Student: A proline sits just past the end of a helix in the site on this target, a lumazine-binding protein from Flavobacteriaceae.

The target sequence is: MKRFSFSLLFFCLTFTISAQNSSEEEAIKKTVETFFEGFHARDSVIMKSVLADGVIVQTIGKAKSGEIKLHQEDIHKVLKGIVSIPLDTDFKEVLHSFEIKIDGAMANAWTPYSLYINEEFSHCGVNNFQLFKENGDWKIIYLIDTRRREGCEEKKLK

The starting minibinder is: MEEKEEIKEKVLELFKRLLEYYSSDEDYYFNKEILLKAIYRALKRMTPEETLAFRERLKKIIEE

The predicted pose of the binder on its target:
């Protein structure tokens, strides 16, 4: 009886640890989903709600010269651009998967994506989110994405 | 040429300038033509009142 009781206590501790990791993963996924909810609604208030102050936003892509370049985005200009798009213009970023890593109050979310405008393919890439848990809430502190029209899932399926 | 069509042309040009302001040096607006085509279709369906409201919204966004 005593040995059985110790085994049950150890087993319960392992379950609680596993549940905490799953809960944090869902909270991080919700943070990213809220960002795209705002993006799809052209609602900068919703988007800002999950962005940390001083968030860094960057994009990697091919310039007109054909050179691969890193572009530093001004988050203020990004939000203005998004809210300028009329609501009857249907655009949707489709996230193909979430790969999430967590270390305490730090997390990463790797989300391959495709963007469609009025159901026409625009480009694909990967979003790489870095997050910080501030006062119980996961906030995006860094977002970098790649953008390309080659090597996308649609073309690979052919 | 009707006043309605002139206003729509001005709104489209304002939107083009906003797109260039946002990312004038990057080829990653490669689908600007698709987005502009979509905006043009939206403008065709808008009433004169909706078109004027959209123009004013774009102006405010550009000015902050």
């Amino acid at each position: 009886m005593k040995r059985f009781s110790f085994s049950l206590l150890f087993f319960c501790l392992t379950f609680t640890i596993s549940a905490q990791n799953s809960s944090e993963e869902e909270a991080i996924k919700k943070t990213v989903e809220t960002f795209f909810e705002g993006f799809h609604a052209r609602d900068s208030v919703i988007m800002k709600s999950v962005l940390a102050d001083g968030v860094i936003v960057q994009t990697i892509g091919k310039a007109k010269s054909g050179e691969i370049k890193l572009h530093q985005e001004d988050i203020h200009k990004v939000l203005k651009g998004i809210v300028s798009i009329p609501l009857d213009t249907d655009f949707k970023e489709v996230l193909h998967s979430f790969e999430i890593k967590i270390d305490g109050a730090m997390a990463n979310a790797w989300t391959p994506y495709s963007l469609y405008i009025n159901e026409e393919f625009s480009h694909c890439g990967v979003n790489n989110f870095q997050l910080f848990k501030e006062n119980g809430d996961w906030k995006i502190i860094y977002l970098i994405d790649t953008r390309r029209r080659e090597g996308c899932e649609e073309k690979k399926l052919k | 040429m009707e006043e309605k069509e002139e206003i729509k042309e001005k709104v489209l040009e304002l939107f083009k300038r906003l797109l260039e302001y946002y990312s004038s040096d990057e080829d990653y607006y490669f689908n600007k033509e698709i987005l502009l085509k979509a905006i043009y279709r939206a403008l065709k369906r808008m009433t004169p009142e909706e078109t004027l409201a959209f123009r004013e919204r774009l102006k405010k966004i550009i000015e902050e």

Tutor: That is target P86. All structures and binding outcomes here are computed, not measured.

Student: The starting design has no reliable placement, so its contacts are unknown. What does F54→Y, in the binder's third helix, do?

Tutor: It is predicted to strengthen binding and is kept. Y54 rests against target P86 and hydrogen-bonds to the target's S84 backbone. The added hydroxyl probably anchors the ring beside the proline.

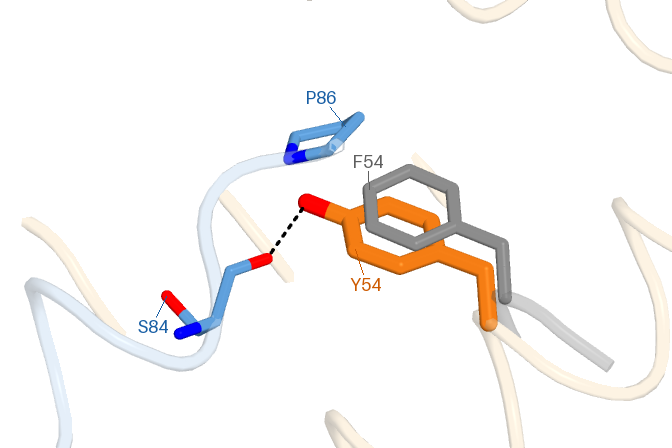
F54→Y beside target S84 and P86, with the old side chain gray, the new one orange and target residues blue. Here and below, any dashes link polar atoms that lie close in one sampled model; only those that persist from model to model count as bonds in the text.

Student: What about L35→P/L58→N? L35, in helix two, touches target F91, and L58, in helix three, touches target S84.

Tutor: The predicted effect is negative, with no dependable pose, so the mutant is dropped. Proline may disrupt the helix, and asparagine may spoil nonpolar packing.

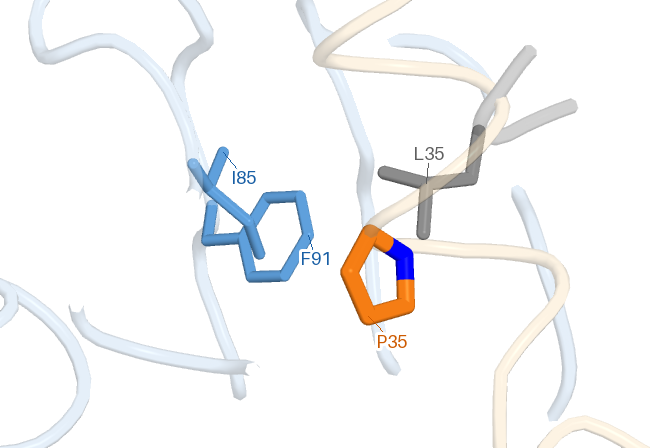
L35→P overlaid on the earlier pose, near target I85 and F91.

Student: And I34→M/R41→L, in helix two? I34 lies against target I117 and S122, while R41 grazes target N118.

Tutor: Predicted binding is about unchanged, and neither mutation is kept. M34 also reaches target E120 and F121, but L41 has no stable partner. Binder F30 loses a backbone hydrogen bond to target R149, and L35 leaves target F91, so gains may cancel losses.

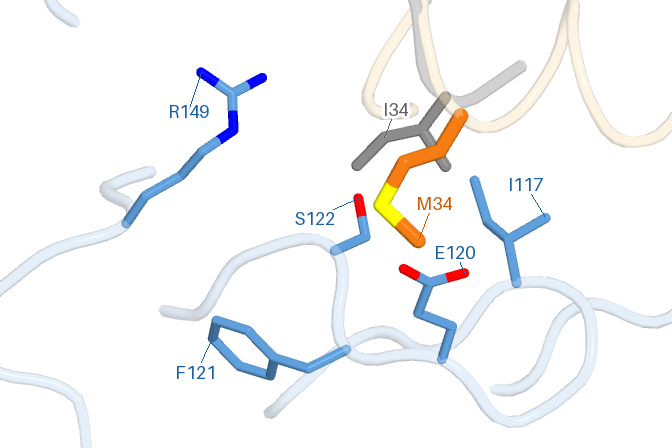
I34→M with target I117, E120, F121, S122 and R149.

Student: Consider Y54→Q/I61→M, in helix three. Y54 holds target S84 and P86; I61 meets target K80, V83 and S84.

Tutor: The mutant is less likely to bind, by the model, and is not kept. Its placement is uncertain. Glutamine can donate a hydrogen bond but has no ring to cover P86, which may matter; the flexible methionine could also contribute.

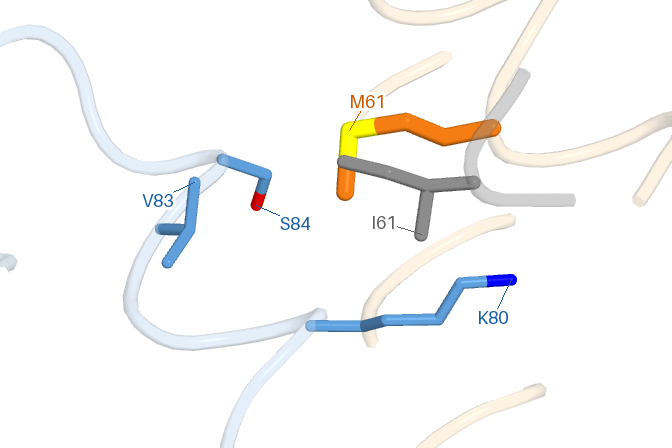
I61→M near target K80, V83 and S84.

Student: What happens with L35→F/R57→E? L35 touches target F91, and R57, in helix three, hydrogen-bonds to the target's V83 backbone.

Tutor: The pair is predicted to weaken binding and is rejected, with no convincing pose. Phenylalanine may crowd F91, and glutamate cannot donate arginine's hydrogen bond.

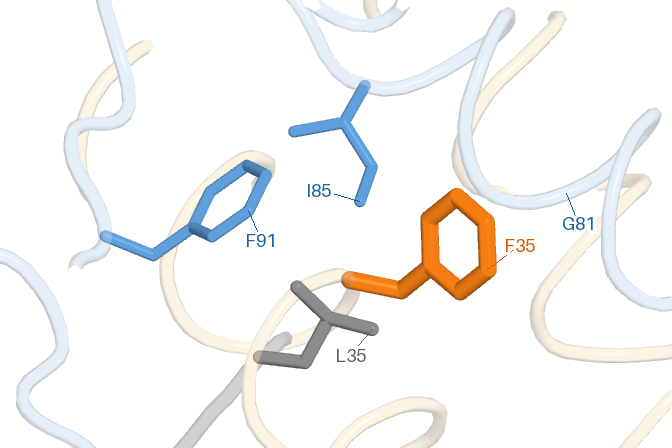
L35→F near target G81, I85 and F91.

Student: How does L18→I/Y28→F fare? L18, in helix one, meets target S84; loop residue Y28 brushes target T59 and R147.

Tutor: This mutant is more likely to bind, by the model, and becomes the best design so far. I18 still meets S84, F28 has no lasting contact, and binder L35 loses target F91. The contacts don't explain the gain.

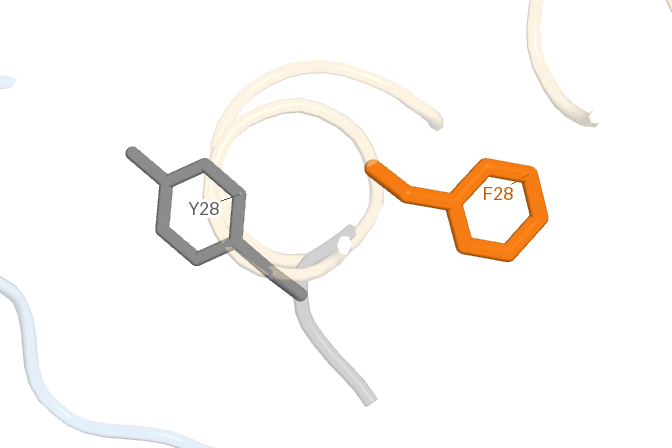
Y28→F, with the old binder overlaid on the new pose and no target residue close enough to draw.

Student: Take Y22→R/F30→I/Y54→K. Y22, in helix one, touches target K77 and K80, loop residue F30 touches target H123, and Y54 holds target S84 and P86.

Tutor: Binding is predicted to weaken greatly, and no clear pose remains. Losing three aromatic rings and adding positive charge near target lysines could both hurt, though their shares can't be separated. All three rings stay.

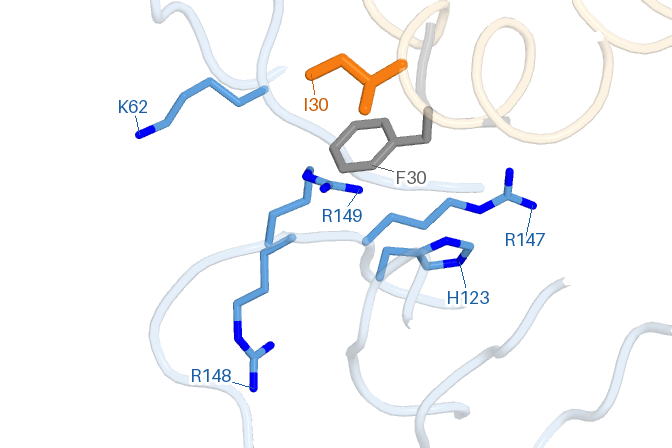
F30→I near target K62, H123, R147, R148 and R149.

Student: What of Y21→V/E26→K/R57→E? Y21, in helix one, contacts target K77, loop residue E26 has no regular partner, and R57 bonds to the target's V83 backbone.

Tutor: The predicted effect is strongly negative, the placement is uncertain, and the mutant is discarded. Arginine's hydrogen bond is again unavailable, and K26 may be repelled by target lysines, but neither explanation is isolated.

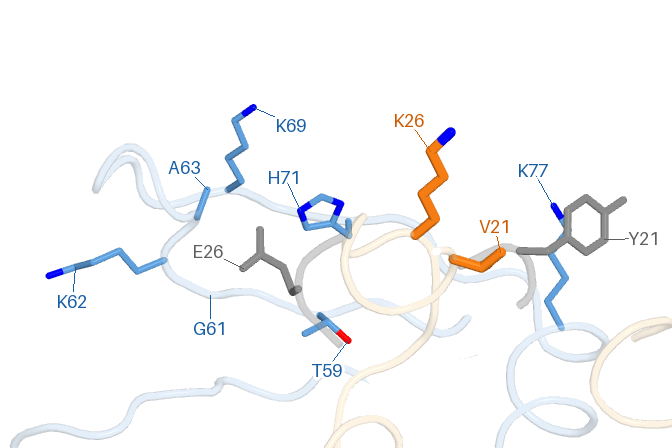
E26→K and Y21→V overlaid on the earlier pose, near target K62, K69, H71 and K77.

Student: And Y29→K/R45→P? Loop residue Y29 makes no consistent contact, and R45, in helix two, just reaches target D88.

Tutor: By the model, this mutant is far less likely to bind, with no settled pose, so it is set aside. The old contacts explain little; proline may distort the helix, or lysine may suit the basic surroundings poorly.

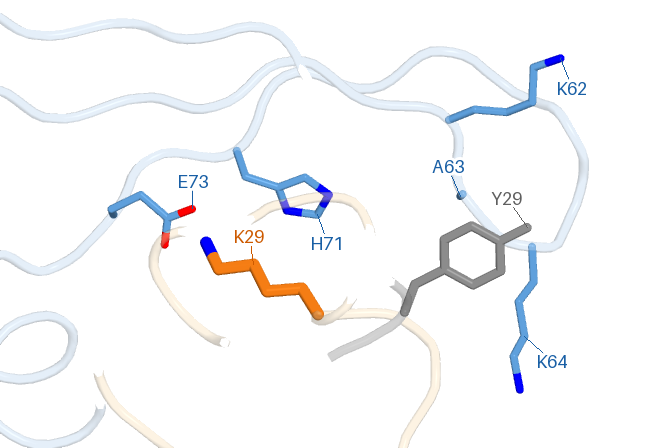
Y29→K overlaid on the earlier pose, near target K62, K64, H71 and E73.

Student: What about S23→Q/I34→L/I39→A? Loop residue S23 has no fixed partner. In helix two, I34 meets target I117, E120 and S122, and I39 meets target P86.

Tutor: The predicted effect is positive, and all three carry forward. Q23 grazes target G81, while L34 and A39 keep their predecessors' partners. Binder F15, L35 and A38 gain contacts with target P86, F91 and T89, respectively. Perhaps the smaller alanine lets helix two settle closer, but no single mutation can take the credit.

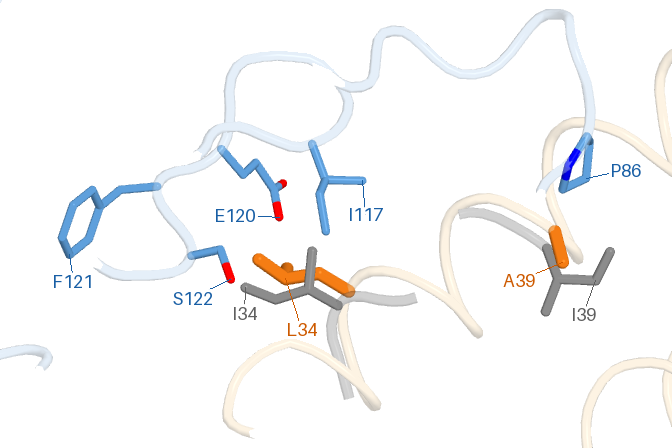
I34→L and I39→A with target P86, I117, E120 and S122.

Student: What does Y22→I do alone? The tyrosine lies against target K77 and K80.

Tutor: It makes little predicted difference, so Y22 stays. I22 touches both lysines and adds target G81, suggesting that a nonpolar side chain can stand in for the ring here.

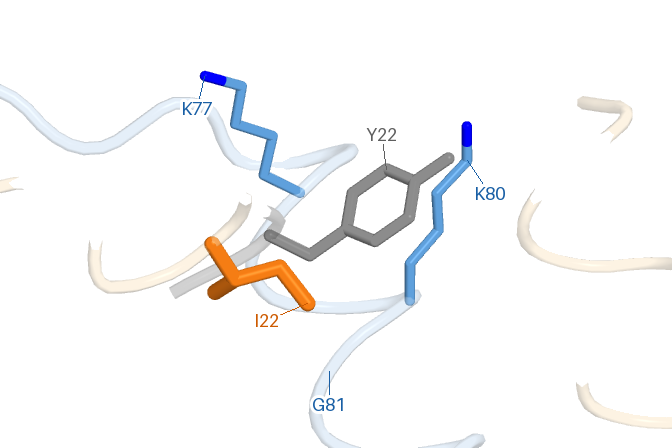
Y22→I with target K77, K80 and G81.

Student: And E64→Q, at the binder's tail? The E64 backbone hydrogen-bonds to target K80.

Tutor: The mutant is about as likely to bind, by the model, and is not adopted. Q64 leans on K80 instead, and binder R57 gains packing against target V83. The glutamate's charge seems to matter little.

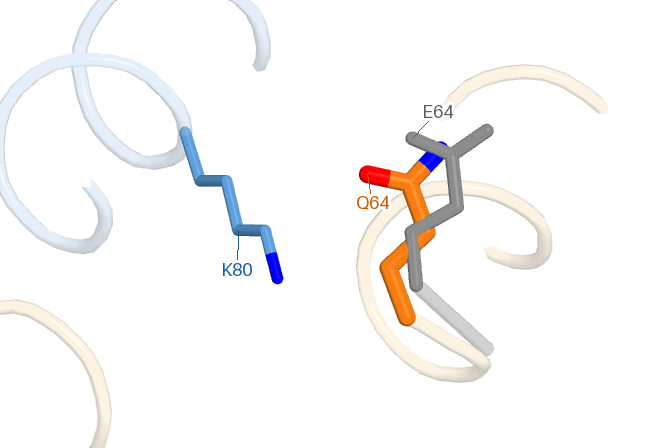
E64→Q beside target K80.

Student: How about Y21→A/Y54→W? Y21 rests on target K77, and Y54 engages target S84 and P86.

Tutor: Together they are predicted to strengthen binding, giving a new best design so far. A21 only brushes K77, while W54 keeps the S84 backbone bond and P86 packing. Binder R41 gains a salt bridge to target D88, and a hydrogen bond and packing with target N118. These may outweigh binder A39 leaving P86 and E64 losing its bond to target K80. Tryptophan, like tyrosine, combines a ring with a hydrogen-bond donor.

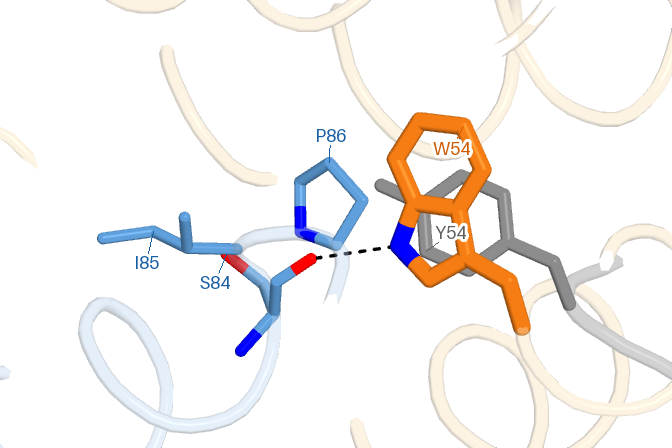
Y54→W with target S84, I85 and P86.

Student: What follows from D27→S/F30→E, in the loop? D27 touches target A63 and K64, hydrogen-bonding to the latter's backbone. F30 lies against target H123, R147, R148 and R149.

Tutor: The predicted effect is strongly negative, so both are dropped. S27 merely skims target G61, K62 and H71. E30 retains only R149, adding a salt bridge, and binder A42, R45 and M46 lose their packing on target D88. One new ion pair apparently cannot replace broad packing and a backbone bond.

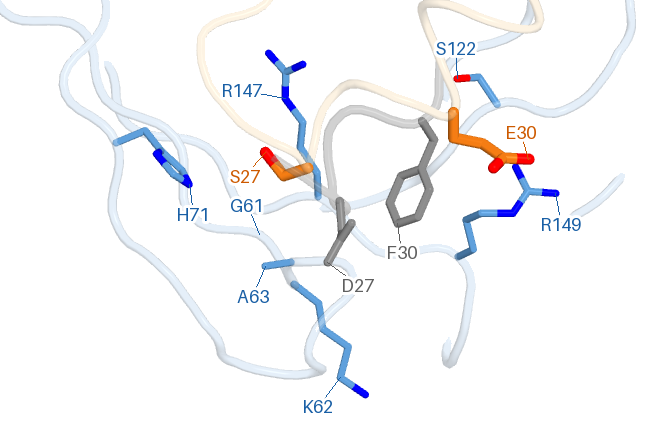
F30→E and D27→S near target G61, K62, H71, R147 and R149.

Student: And Y22→I/R55→K? Y22 meets target K77 and K80; R55, in helix three, has no persistent target partner.

Tutor: Binding is predicted to weaken, and neither is kept. I22 touches target K77 and G81 but not K80, K55 remains unengaged, and binder F28 gains target H71. Y22→I alone is neutral in the earlier design, so the cause could be R55→K or the changed background, which lacks neighbouring Y21.

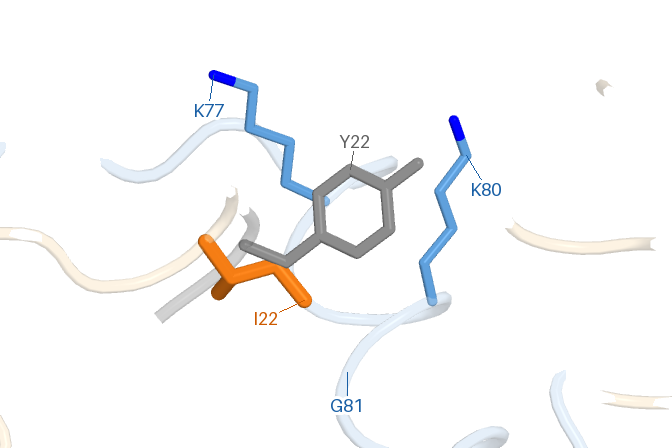
Y22→I near target K77, K80 and G81.

Student: What about D27→S/F30→E/W54→Y? D27 holds target A63 and K64, F30 covers target H123 and R147 to R149, and W54 engages target S84 and P86.

Tutor: By the model it is less likely to bind, and it is discarded. S27 touches target T59 and hydrogen-bonds to target E73 and, through its backbone, R147. E30 meets only R149. Y54 preserves the tryptophan's contacts. Binder F15 and A39 gain target I85 and P86, respectively, but R41 loses target D88 and N118. The penalty is smaller than with D27→S/F30→E alone, so tryptophan may not beat tyrosine in every setting.

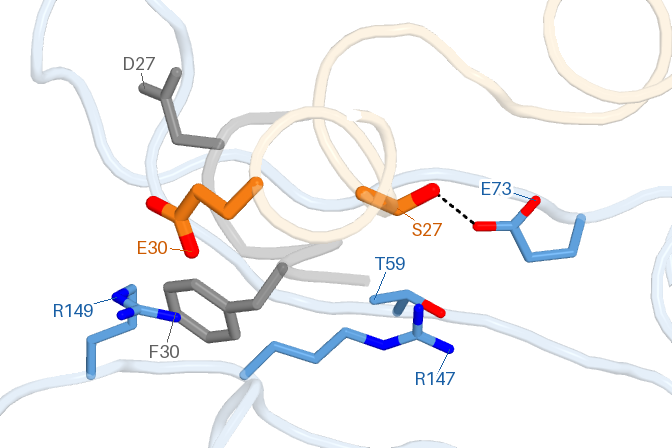
D27→S and F30→E, with the old binder overlaid on the new pose, near target T59, E73, R147 and R149.

Student: Which design is best overall?

Tutor: The one carrying L18→I/Y21→A/S23→Q/Y28→F/I34→L/I39→A/F54→W. It is far more likely to bind than the start, by the model, and its interface is confidently predicted.

Its sequence is: MEEKEEIKEKVLELFKRILEAYQSDEDFYFNKELLLKAAYRALKRMTPEETLAWRERLKKIIEE

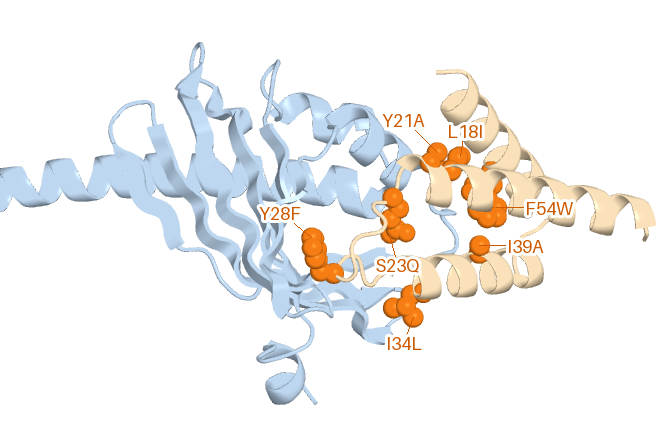
The final complex, with the target pale blue, the binder pale orange and side chains differing from the start as orange spheres.

Student: So what does this target want from a binder?

Tutor: The predictions favor an aromatic hydrogen-bond donor at binder position 54, tryptophan or tyrosine, covering target P86 and bonding to the S84 backbone. Nonpolar binder residues F15, I18, L58 and I61 surround target S84, while R57 bonds to the nearby target backbone.

In helix two, they favor leucines at 34 and 35 against target I117 and F91, with positive side chains alongside: K37 for target E120, and R41 and R45 for target D88. In the loop, the favored design pairs E26 with target K69 and D27 with the target's K64 backbone, and spreads rings at 28 to 30 over target strand residues including T59, H123 and R147.

They disfavor prolines in helix two, glutamate at 57, lysine at 26 or 29, and loss of the rings at 30 or 54, though each warning comes from combined mutations.